Antibody Fv variants against SlyA

The target is the transcriptional regulator SlyA from Gammaproteobacteria.

Target sequence (residues cited without a prefix): MTIETNLEKMERLTSKVWRSYNKEDPLGHLSFNEYDYLKAIQSSAEPIRLTDLAKELEVSKPSATNMVKRLERKGLVKRLSCTEDARSKRVTLTEKSRLPLASEAEIYSVVADKLRIHLNEQEFALLDTLLTKALR

Starting Fv (heavy chain H: and light chain L:, each numbered sequentially): VH: EVQLVQSGAEVKKPGASVKVSCKASGYATLLFRIHWVRQAPGQGLEWIGGINPYVGAAIYRRKFQGRVTMTADTSTSTVYMELSSLRSEDTAVYYCARTRLYAFLYWGQGTLVTVSS VL: DVQVTQSPSSLSASVGDRVTITCRSSQSLLTSNNRNLLSWYLHKPGKAPQLLIYEGAYRHSGVPDRFSGSGSGTDFTLTISSLQPEDFATYYCMQTYSVRNTFGQGTKVEIK

All structures and binding effects here are computed predictions, not experimental measurements.

Mutant 1. The L:R35M variant, modelled with the target, seemingly binds no differently from the starting design. In CDR-L1, L:Arg35 only grazes Ala102 and Ala105, and methionine finds no lasting contact. The arginine probably has little to lose in this pose, and the start remains the running best.

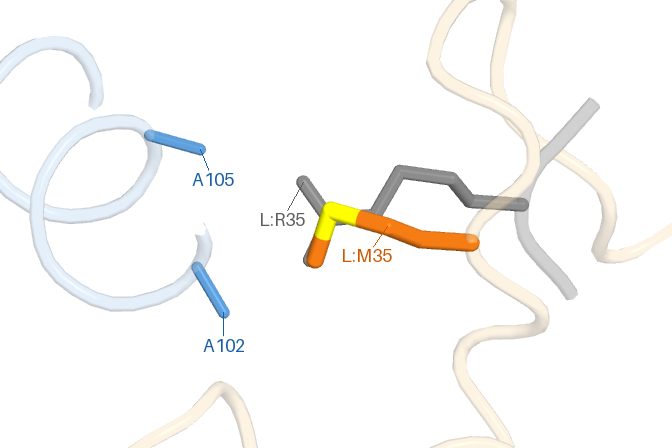
L:R35M beside target Ala102 and Ala105, with the old side chain in gray, the new one in orange and target residues in blue. In every panel, a dashed line is a polar contact in that particular model; the description keeps to bonds found in a majority of the models.

Mutant 2. If H:L31G is applied, binding is predicted to stay flat. H:Leu31 in CDR-H1 rests against Ser20, Tyr21 and Val110, whereas glycine offers a backbone hydrogen bond to Tyr21. H:Tyr54 gains contact with Lys114, but H:Ala57 leaves Ile117, and the hydrogen bonds from H:Tyr102 to Ala105 and L:Tyr54 to Arg98 disappear. Gains and losses may cancel, and leucine stays.

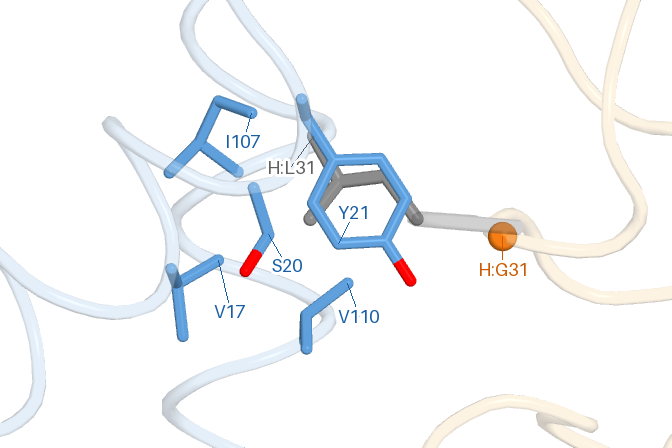
H:L31G with target Val17, Ser20, Tyr21, Ile107 and Val110.

Mutant 3. For H:V55E, the computed interface binds worse. H:Val55 in CDR-H2 sits against Asp113, Lys114 and Ile117. The mutant cannot be placed reliably on the target, so its contacts are unknown. A carboxylate beside acidic Asp113 and nonpolar Ile117 could plausibly bring both repulsion and a cost for shedding water. Valine is kept.

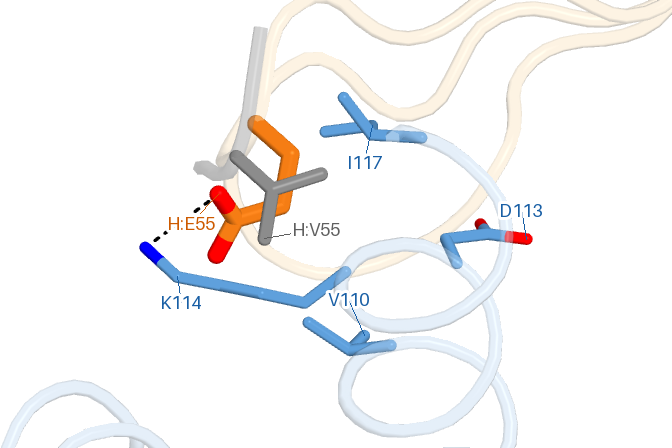
H:V55E with target Val110, Asp113, Lys114 and Ile117.

Mutant 4. The L:Y58W mutation seems to do nothing to predicted binding. Tyrosine and tryptophan at this CDR-L2 position both lie against Arg98, which suggests that the smaller ring already supplies the useful surface. Tyrosine stays.

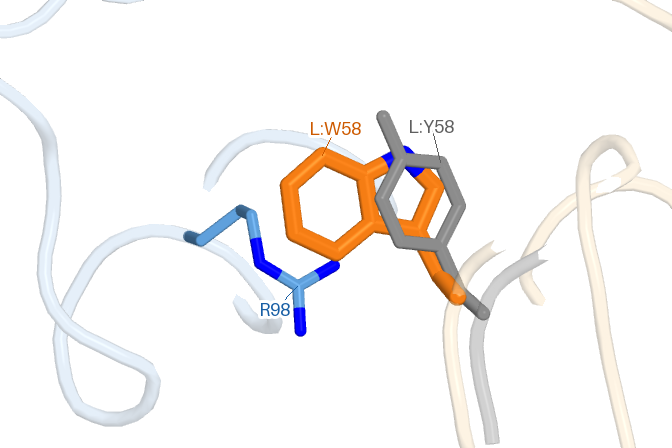
L:Y58W with target Arg98.

Mutant 5. For H:R100H, the computed verdict is neutral. H:Arg100 in CDR-H3 contacts Ser103. Histidine keeps that contact, adds Leu99 and Ala102, and hydrogen-bonds to Glu106 through its backbone, while H:Tyr54 reaches Ser20. However, H:Ala57, H:Tyr102 and L:Tyr54 lose the same interactions as in mutant 2, perhaps offsetting the gains. The running best is unchanged.

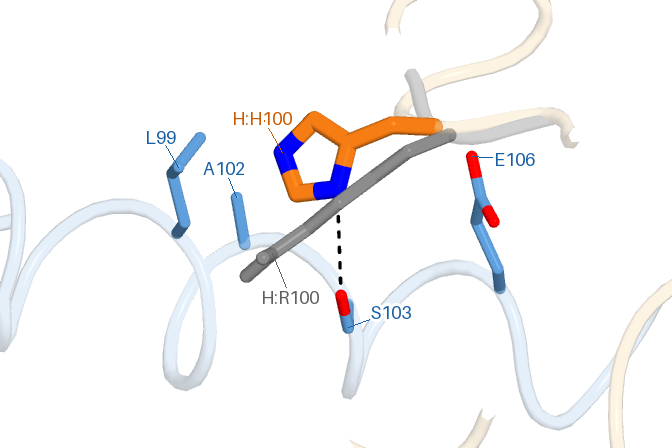
H:R100H with target Leu99, Ala102, Ser103 and Glu106, the old binder superposed on the new pose.

Mutant 6. Carrying L:S61R, the Fv is expected to bind much like the running best. L:Ser61 in CDR-L2 only brushes Glu95, and so does arginine. An opposite charge nearby yields no salt bridge here, and the mutation is not kept.

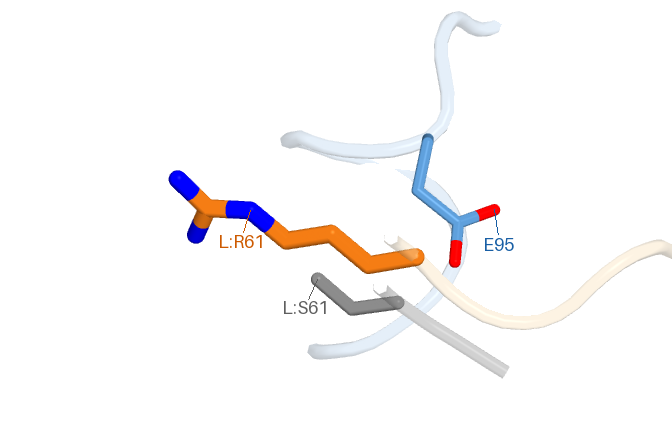
L:S61R with target Glu95.

Mutant 7. Modelled in the complex, H:I59T appears no different as a binder. H:Ile59 in CDR-H2 makes a marginal contact with Arg116, which threonine does not sustain. H:Ala57 picks up Asp113, while L:Tyr54 loses its hydrogen bond to Arg98. The position appears peripheral in this design, and isoleucine stays.

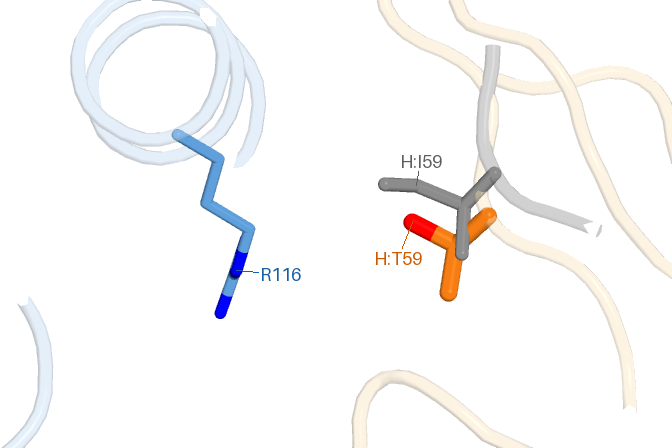
H:I59T with target Arg116.

Mutant 8. If L:S61Q is introduced, predicted binding holds level. Serine's faint contact with Glu95 gives way to a glutamine with no stable partner. As with arginine, a longer side chain seems to offer nothing at this position, so serine remains.

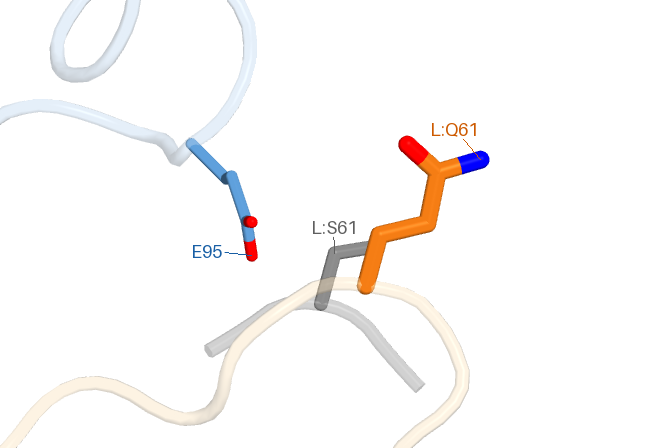
L:S61Q with target Glu95.

Mutant 9. For L:H60R, the modelled interface binds better. L:His60 in CDR-L2 has no persistent target contact, but arginine lies against Glu95 and forms a salt bridge with it. The L:Ser61 backbone also hydrogen-bonds to Glu95, and H:Arg100 gains a salt bridge with Glu106 and a hydrogen bond to the Leu99 backbone. In exchange, H:Leu101 leaves Ala102, and H:Tyr102 loses its hydrogen bonds to Ala105 and Glu106. Comparison with mutant 6 suggests that a positive charge pays off when it is positioned to pair with Glu95, though the CDR-H3 rearrangement may contribute. This mutant becomes the running best.

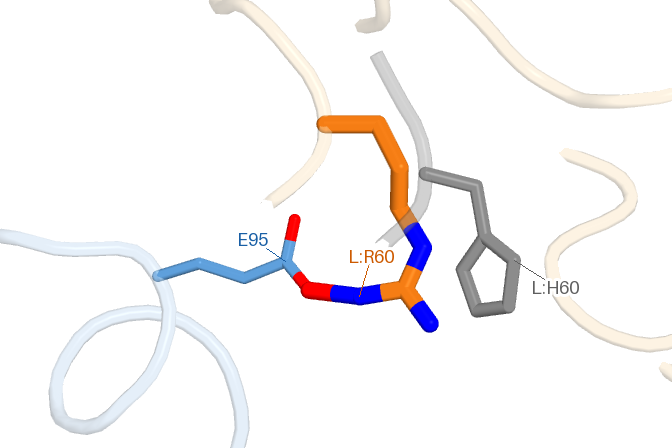
L:H60R with target Glu95.

Mutant 10. The H:R100G mutation seems to help predicted binding. In the running best, H:Arg100 packs against Leu99 and Glu106, hydrogen-bonds to Ser103 and the Leu99 backbone, and forms a salt bridge with Glu106. Glycine retains only a glancing contact with Leu99. Other residues engage instead: H:Thr99 hydrogen-bonds to Glu106, H:Phe32 meets Ser103, and H:Tyr102 meets Ala102. Glycine may give CDR-H3 room or flexibility to settle that neither arginine nor histidine allows, although histidine is tested only without L:H60R. The mutation is carried forward.

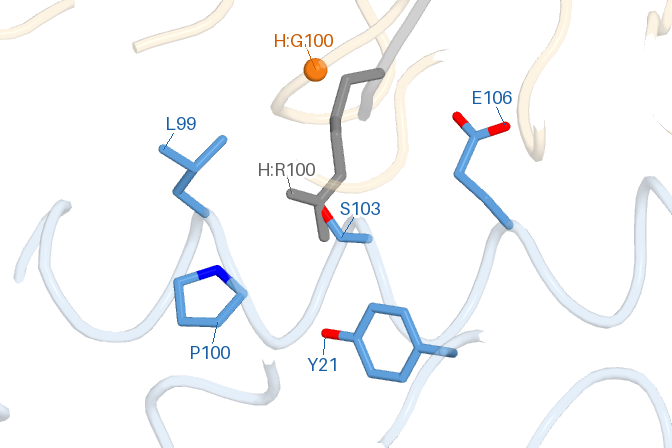
H:R100G with target Tyr21, Leu99, Pro100, Ser103 and Glu106.

Mutant 11. On H:L101M, the computed verdict is strongly unfavorable. H:Leu101 in CDR-H3 nestles against Glu95, Arg98 and Leu99. Methionine keeps only Leu99 of these, adding Ala102 and a backbone hydrogen bond to Glu106. H:Tyr102 loses Ala102, and L:Arg35 loses a hydrogen bond to Gln42 that is present in the running best. Both side chains are hydrophobic, so leucine's branched shape is probably what suits this patch. Leucine stays.

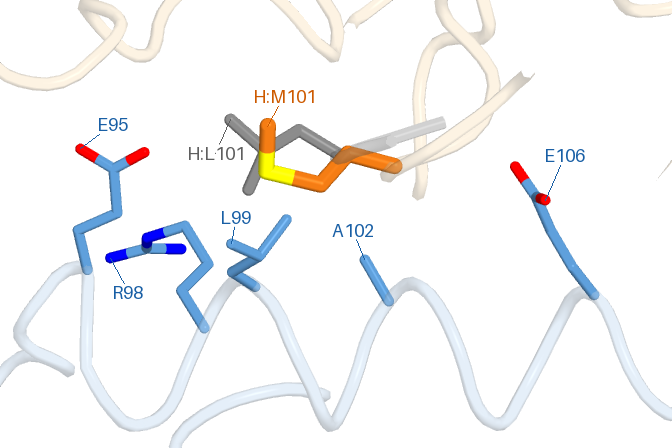
H:L101M with target Glu95, Arg98, Leu99, Ala102 and Glu106.

Mutant 12. Carrying L:V99W, the Fv is predicted to bind about as well as the running best. L:Val99 in CDR-L3 leans on Arg116, while tryptophan contacts Phe124 instead, and H:Tyr54 loses Val17. The larger ring seems merely to exchange one partner for another, and valine is retained.

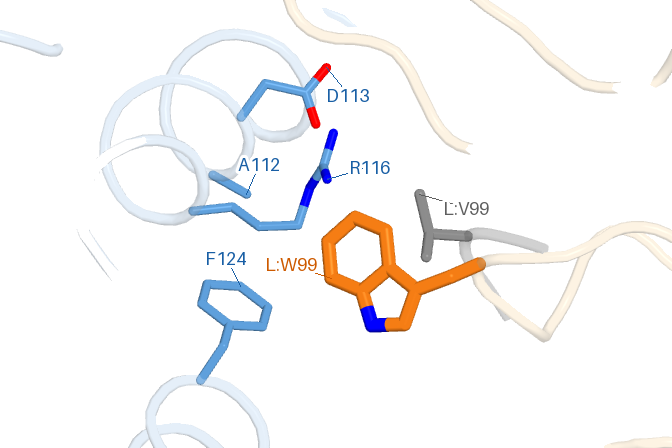
L:V99W with target Ala112, Asp113, Arg116 and Phe124.

Mutant 13. The H:T99I variant, modelled with the target, is seemingly a stronger binder. H:Thr99 in CDR-H3 hydrogen-bonds to Glu106, whereas isoleucine packs against that residue. L:Asn34 also loses a hydrogen bond to the Ser43 backbone. Isoleucine preserves threonine's branching and adds nonpolar surface, which may cover the glutamate's methylene groups and be worth more than a hydrogen bond that competes with water. This mutant becomes the running best.

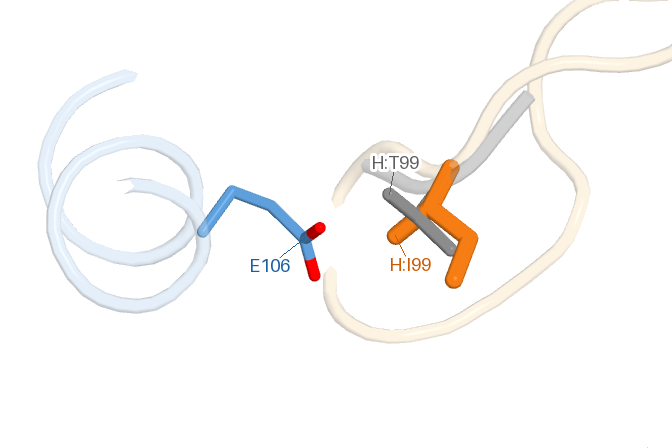
H:T99I with target Glu106.

Mutant 14. If H:F32Q is applied, binding is expected to stay about the same. H:Phe32 in CDR-H1 touches Tyr21, Ser103, Glu106 and Ile107. Glutamine keeps only Glu106, and H:Leu31 loses Val110. The contacts do not explain why this loss of packing is tolerated. Phenylalanine is kept.

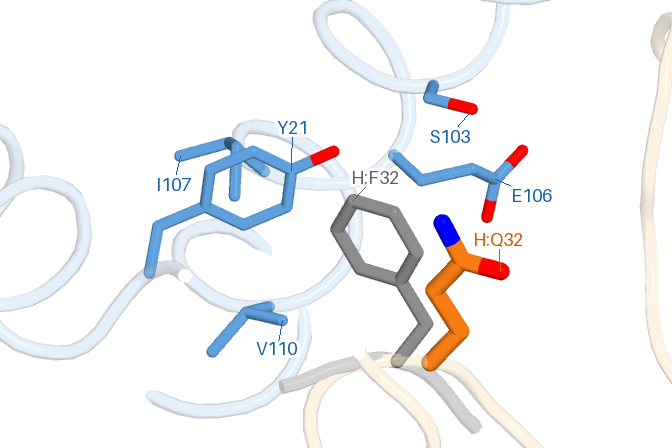
H:F32Q with target Tyr21, Ser103, Glu106, Ile107 and Val110.

The best design overall is mutant 13, which combines L:H60R, H:R100G and H:T99I. It is predicted to bind far better than the start, and its interface is modelled with confidence.

Final Fv: VH: EVQLVQSGAEVKKPGASVKVSCKASGYATLLFRIHWVRQAPGQGLEWIGGINPYVGAAIYRRKFQGRVTMTADTSTSTVYMELSSLRSEDTAVYYCARIGLYAFLYWGQGTLVTVSS VL: DVQVTQSPSSLSASVGDRVTITCRSSQSLLTSNNRNLLSWYLHKPGKAPQLLIYEGAYRRSGVPDRFSGSGSGTDFTLTISSLQPEDFATYYCMQTYSVRNTFGQGTKVEIK

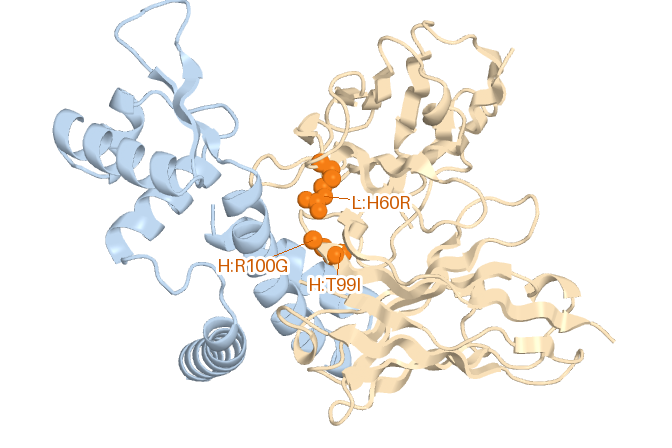
The whole final complex, with the target in pale blue, the binder in pale orange and the side chains that differ from the start as orange spheres.

Against SlyA, the predictions favor a close fit along the helical stretch from Glu95 to Glu106. They prefer arginine at L:60 to pair with Glu95, leucine at H:101 against Glu95, Arg98 and Leu99, glycine at H:100, and a branched nonpolar side chain at H:99 against Glu106. Further along, they favor a small nonpolar residue such as valine over glutamate at H:55, beside Asp113 and Ile117.

The final model also has salt bridges from H:Arg33 to Asp113 and from H:Arg62 and L:Arg100 to Glu121, along with aromatic packing by H:Tyr27 near Tyr21, H:Tyr54 near Val110 and H:Tyr102 near Ala102, although no mutant tests these positions. The substitutions tried at H:31, H:32, H:59, L:35, L:58, L:61 and L:99 make little computed difference. The predictions argue against an acidic side chain at H:55 and, most strongly, against replacing the branched leucine at H:101 with methionine.